Target, the mycobacterial lipoprotein LprC: MTTDILAKTVGADPLDIQSTFVGAICRWQAANPAGLIDITRFWFEQGSLANERKVAEGLKYQIESRSIAGVQSIVMRPNDPNGSCGVASDAAGVVGWWVNPQAPGIDACAQAIKLMELTLSTNS

Starting binder, a 63-residue minibinder: QSEVEELEEILEELRRIAREGDDPGRAAELAARFERIVRNASDGEADPLIVAVALEIFKYFRR

The site spans a sheet and a neighbouring helix of the target. The sheet offers nonpolar side chains (V22, I25, F42, F44, W98) and a polar region around R27, Q29 and D38, while the helix presents N51, E52 and V55. The binder meets them mainly with its third helix and C-terminal tail.

All structures, and all verdicts on binding, come from computation rather than measurement. Each variant is built on the best design so far, called the working design, and compared with it. Mutations are always in the binder.

Problem: Binder P48 rests against target N51, E52 and V55, while F58 lies on target I25 and R27 and hydrogen-bonds to R27 through the backbone. Is P48K/F58W predicted to be a stronger binder?

Solution: No, weaker, and the model cannot place it reliably. Lysine may fit poorly where a compact proline sat, or tryptophan may be too bulky, but the effects cannot be separated.

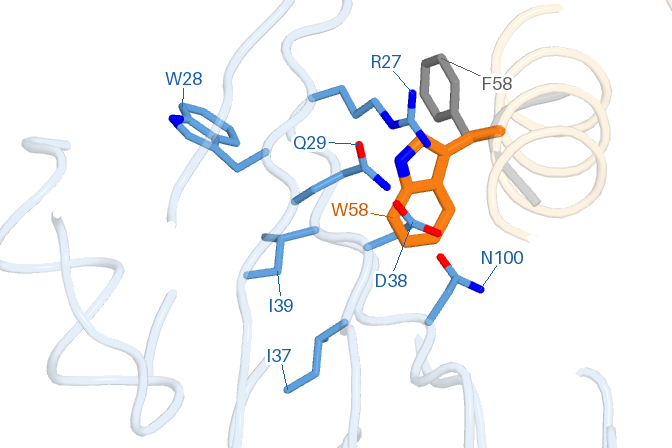
F58W overlaid on the earlier pose near target R27, Q29 and D38, with the old side chain gray, the new one orange and target residues blue. In every panel, a dashed line is a polar contact in that particular model; the discussion ignores those that don't recur across predictions.

Problem: At the start of the third helix, G44 grazes target N51, and E45 grazes target N51 and K54. Tell me whether G44P/E45R affects predicted binding.

Solution: It seems to: binding improves, and this becomes the working design. P44 packs against target Q46, R45 lightly touches target N51 and V55, and binder R62 gains a salt bridge to target D38. Proline may stiffen the helix start, and arginine may suit the nearby target E52, though neither mutation is tested alone.

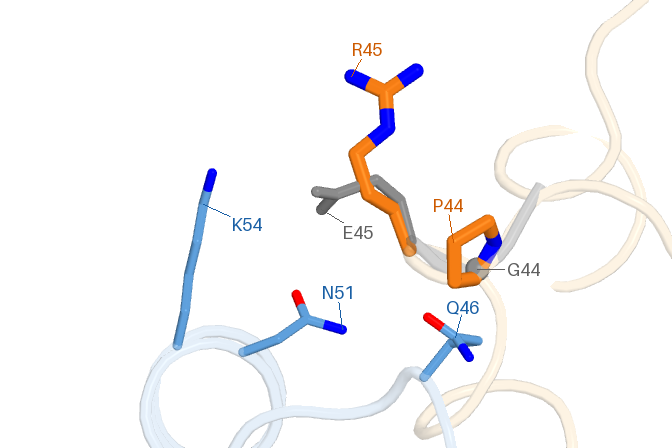
G44P/E45R beside target Q46, N51 and K54.

Problem: F58 lies on target I25 and R27, and R62 pairs with target D38 and leans on Q102. In the model, does F58L/R62F tighten or loosen the complex?

Solution: It loosens it greatly, leaving no dependable pose. Losing an aromatic ring and a charge pair together could be responsible.

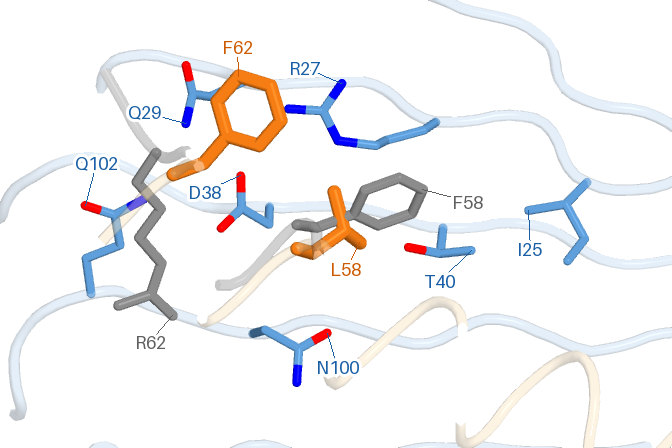
F58L/R62F near target I25, R27, D38 and Q102.

Problem: P48 sits against the target helix, and L49 joins it on target V55. Would P48E/L49S be expected to bind more weakly than the working design, or more strongly?

Solution: Far more weakly, most likely, and its placement is uncertain. The pair strips nonpolar cover from target V55 and puts an acid near target E52, either of which could hurt.

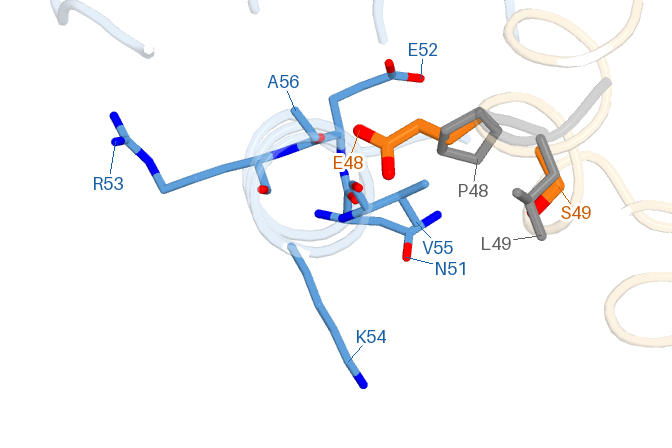
P48E/L49S overlaid on the earlier pose beside target N51, E52 and V55.

Problem: In the working design, F61 only brushes target R27. Statement: F61R would impair predicted recognition of the target. True?

Solution: Not true; recognition is predicted to improve, and F61R is kept. R61 makes a backbone hydrogen bond to target R27, and binder R63 gains packing and a hydrogen bond with target Q29. A polar residue here probably helps the tail settle against the sheet.

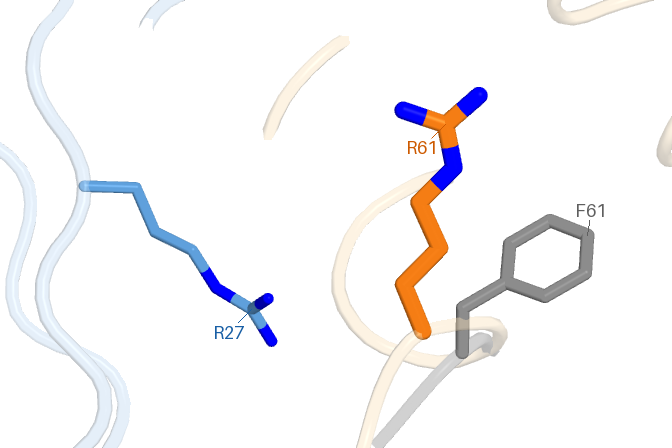
F61R next to target R27.

Problem: A54, within the third helix, just reaches target I25. Is A54P predicted to be a stronger binder?

Solution: No, it is much weaker, with no trustworthy pose. Proline lacks the backbone NH needed in mid-helix, so it probably distorts the main binding element.

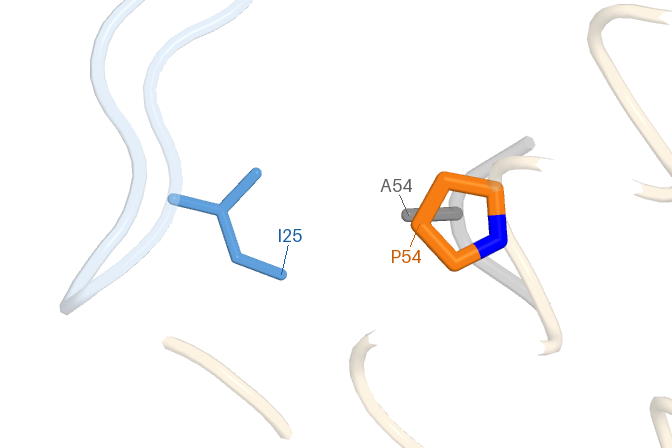
A54P next to target I25.

Problem: R63 forms a salt bridge with target D16, hydrogen-bonds to Q29 and packs against Q18, Q29 and L36. Tell me whether R63Y affects predicted binding.

Solution: It seems to: binding weakens. Tyrosine still packs against target Q18 and Q29 but loses the polar links, and binder R62 loses its bridge to target D38. Packing alone apparently cannot replace arginine's charge and hydrogen bonds.

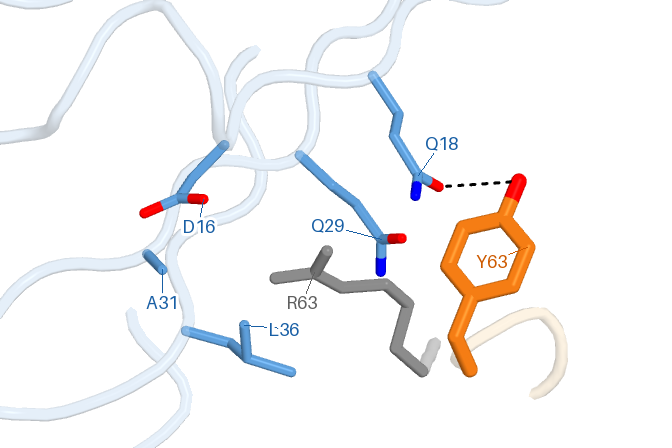
R63Y among target D16, Q18, Q29 and L36.

Problem: F58 covers target I25 and R27, with a backbone hydrogen bond to R27. In the model, does F58L alone tighten or loosen the complex?

Solution: It loosens it greatly. Leucine touches target R27 and D38 but loses I25 and the hydrogen bond. Binder L55 also leaves target T40, and backbone bonds from binder R45 and R61 disappear. The flat ring seems to seat the whole helix.

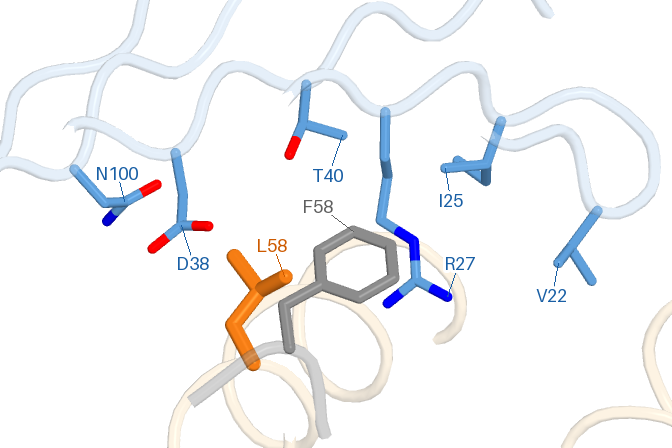
F58L near target I25, R27, D38 and T40.

Problem: P44 packs against target Q46 and makes a backbone hydrogen bond to target N51. Would P44E be expected to bind more weakly or more strongly?

Solution: More weakly, most likely. Glutamate keeps the hydrogen bond but gives up the packing, and binder R45 loses its own backbone bond to target N51. Proline's rigid ring probably holds this corner in place.

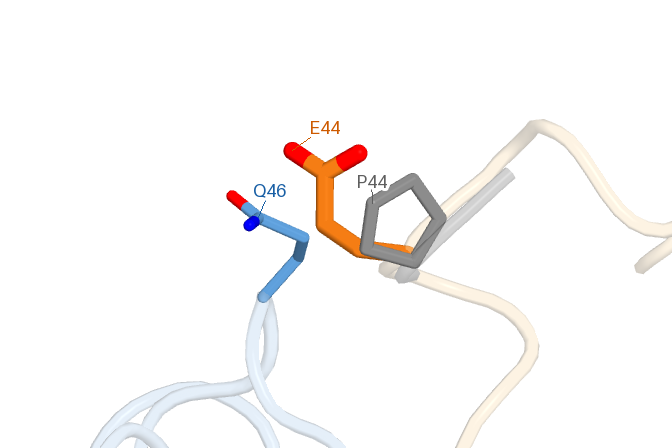
P44E beside target Q46.

Problem: R62 bridges to target D38 and rests on target Q102. Statement: R62V would impair predicted recognition. True?

Solution: True. Valine only skims target R27, Q29, L36 and Q102, and binder R63 loses a hydrogen bond to target Q29. A short, nonpolar side chain seems ill suited to this largely polar patch.

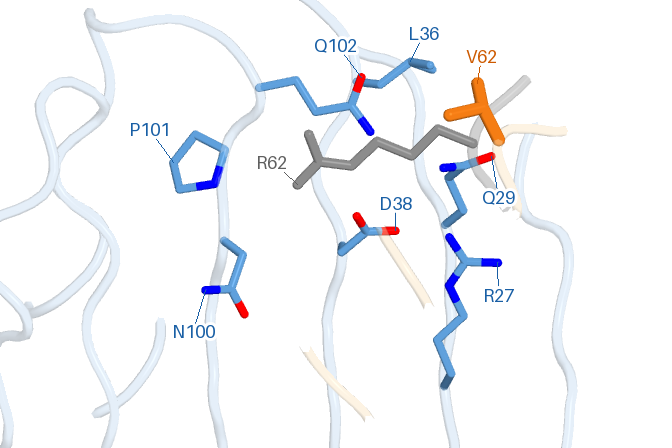
R62V among target R27, Q29, D38 and Q102.

Problem: D47 packs against target F44. Is D47K predicted to be a stronger binder?

Solution: No, it is far weaker. Lysine still touches target F44, but binder P44 and R45 both lose their backbone bonds to target N51. Negative charge tends to stabilize a helix's first turn, so reversing it may unsettle this end.

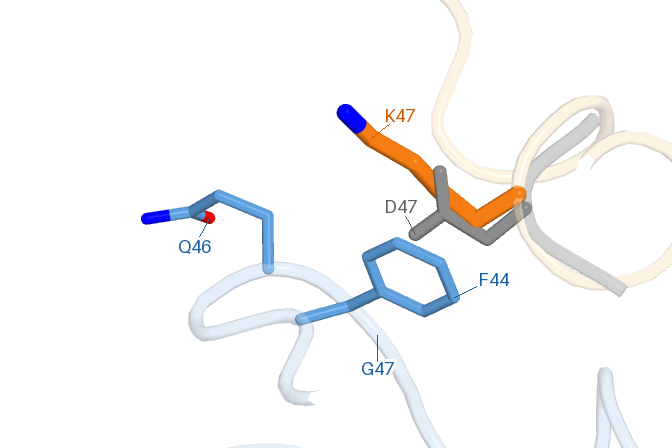
D47K near target F44, Q46 and G47.

Problem: R62 makes its salt bridge with target D38 and packs against Q102. Tell me whether R62S affects predicted binding.

Solution: It seems to: binding weakens. Serine hydrogen-bonds to target R27, Q29 and D38, but binder F58 and R61 lose their backbone bonds to R27, and R63 loses a bond to Q29. Taken with valine, this suggests that length and charge matter beyond polarity alone.

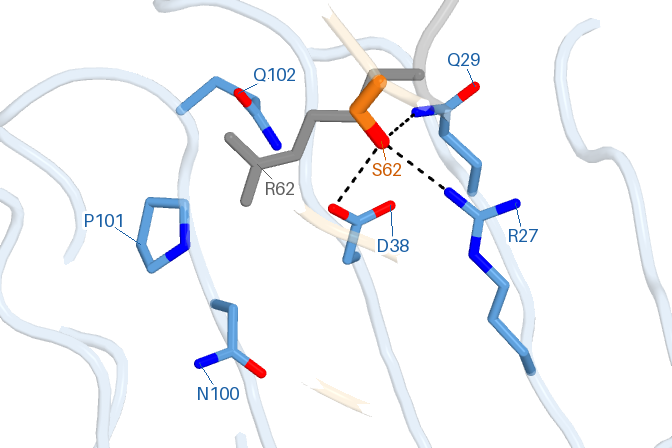
R62S among target R27, Q29, D38 and Q102.

Problem: The F58 ring spans target I25 and R27. In the model, does F58M tighten or loosen the complex?

Solution: It loosens it greatly. Like leucine, methionine contacts target R27 and D38 and misses I25. Binder I50 picks up target I25, but hydrogen bonds from binder residues 45, 58, 61 and 63 are lost. A flexible, greasy chain is apparently no substitute for the ring.

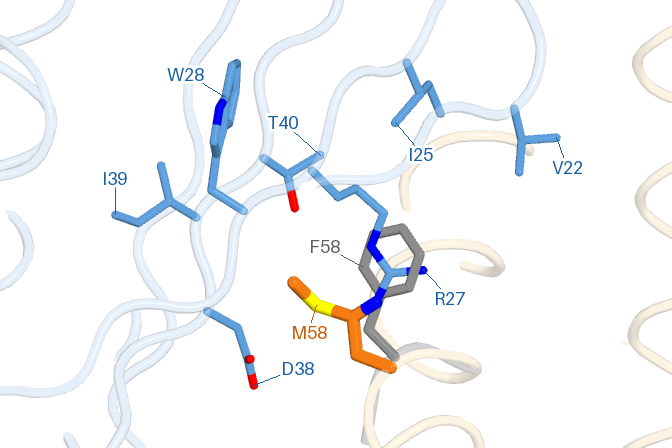
F58M near target I25, R27 and D38.

Problem: A52 lies at the fringe of target L59 and Y61. Would A52L be expected to bind more weakly or more strongly?

Solution: More weakly, most likely. Leucine makes only glancing contact with target V55, L59 and Y61, while binder R45 loses its backbone bond to target N51. The extra bulk may shift the helix without adding useful packing.

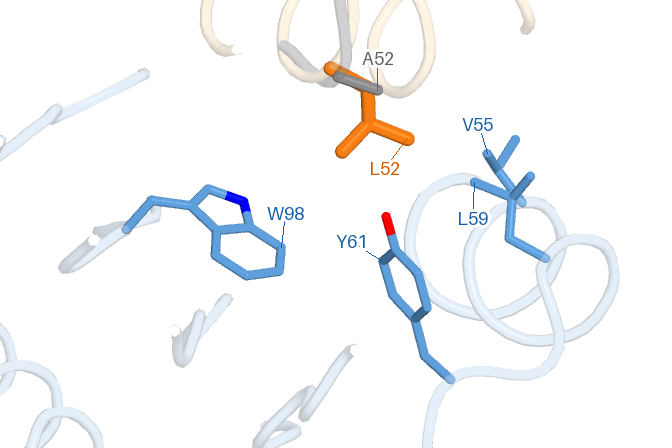
A52L facing target V55, L59, Y61 and W98.

Problem: D47 sits against the ring of target F44. Statement: D47E would impair predicted recognition. True?

Solution: True, though less severely than lysine. Glutamate keeps the contact with target F44, yet distant binder R63 loses packing and a hydrogen bond with target Q29. The local contacts do not explain this, but aspartate's shorter length may matter alongside its charge.

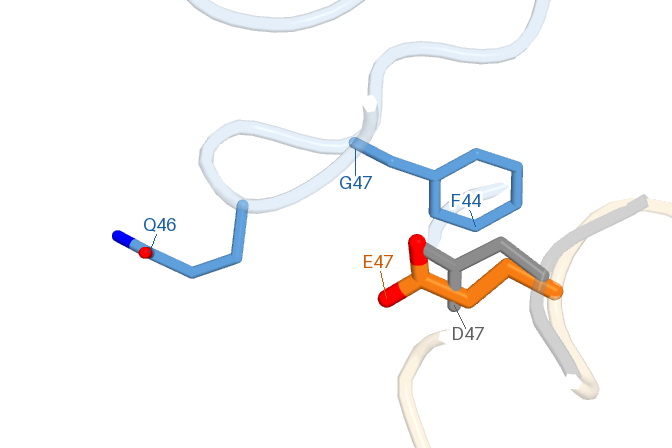
D47E near target F44, Q46 and G47.

Problem: F58 engages target I25 and R27, and R63 engages target D16, Q18, Q29 and L36. Is F58M/R63V predicted to be a stronger binder?

Solution: No, it is far weaker, and no reliable pose emerges. F58M is already very costly alone, so valine's share is unknown, although it cannot form a salt bridge.

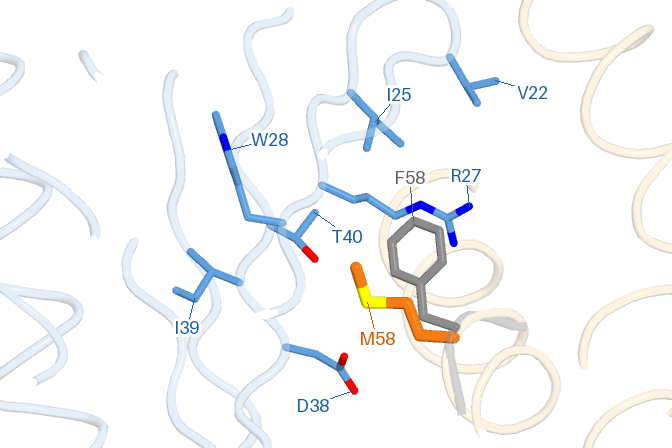
The F58M mutation of this variant near target I25, R27 and D38.

Problem: F34, in the second helix, packs against target V22. Tell me whether F34W affects predicted binding.

Solution: It seems to: binding improves, and F34W joins the working design. Tryptophan stays on target V22, and binder I50 now packs against target I25 and F44. The larger ring may help the two helices fit this nonpolar patch more snugly.

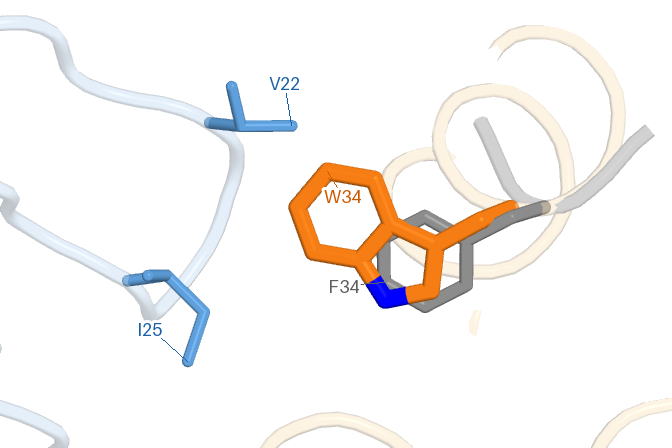
F34W near target V22 and I25.

Problem: K59 has no lasting contact with the target. In the model, does K59M tighten or loosen the complex?

Solution: It loosens it. Methionine makes no lasting contact either, but binder F58 and R61 lose their backbone bonds to target R27, and R63 loses its bond to the backbone of target D16. The effect looks indirect, and the contacts leave its cause open.

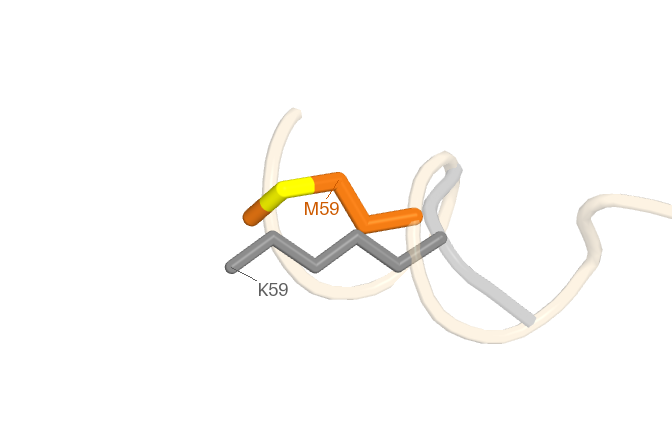
K59M, with no target residue close enough to be drawn.

The best design overall carries F34W/G44P/E45R/F61R and is predicted to bind far better than the start, with a confidently modelled interface: QSEVEELEEILEELRRIAREGDDPGRAAELAARWERIVRNASDPRADPLIVAVALEIFKYRRR

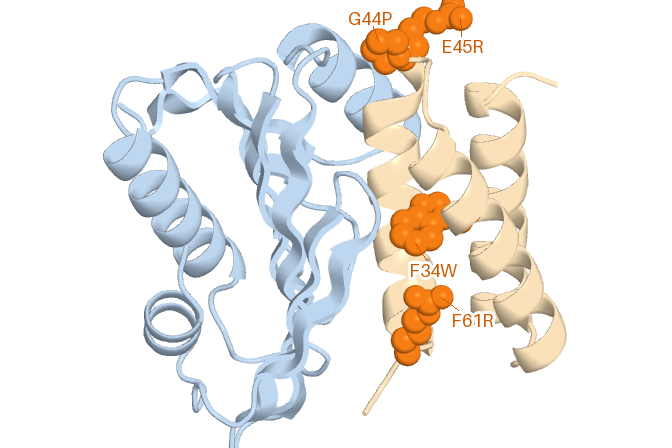
The final complex, with the target pale blue, the binder pale orange and side chains that differ from the start as orange spheres.

Against this target, the predictions favor an unbroken third helix with phenylalanine at 58, lying across target I25 and R27. Nonpolar side chains surround it: binder W34 and V38 on target V22, P48 and L49 on V55, I50 and V51 around F44, and L55 on T40 and W98. At the helix start, they favor proline at 44 and aspartate at 47, with the backbone of binder P44 and R45 bonding to target N51.

The tail does best with arginines: R61 for its backbone bond to target R27, R63 for target D16 and Q29, and R62 beside target Q102, although its bridge to D38 is absent from the final model. The predictions disfavor aliphatic residues at 58, proline in mid-helix, leucine at 52, and uncharged replacements at 59, 62 or 63. Charge reversal at 47 is especially costly, as is trading P48 and L49 together for polar residues.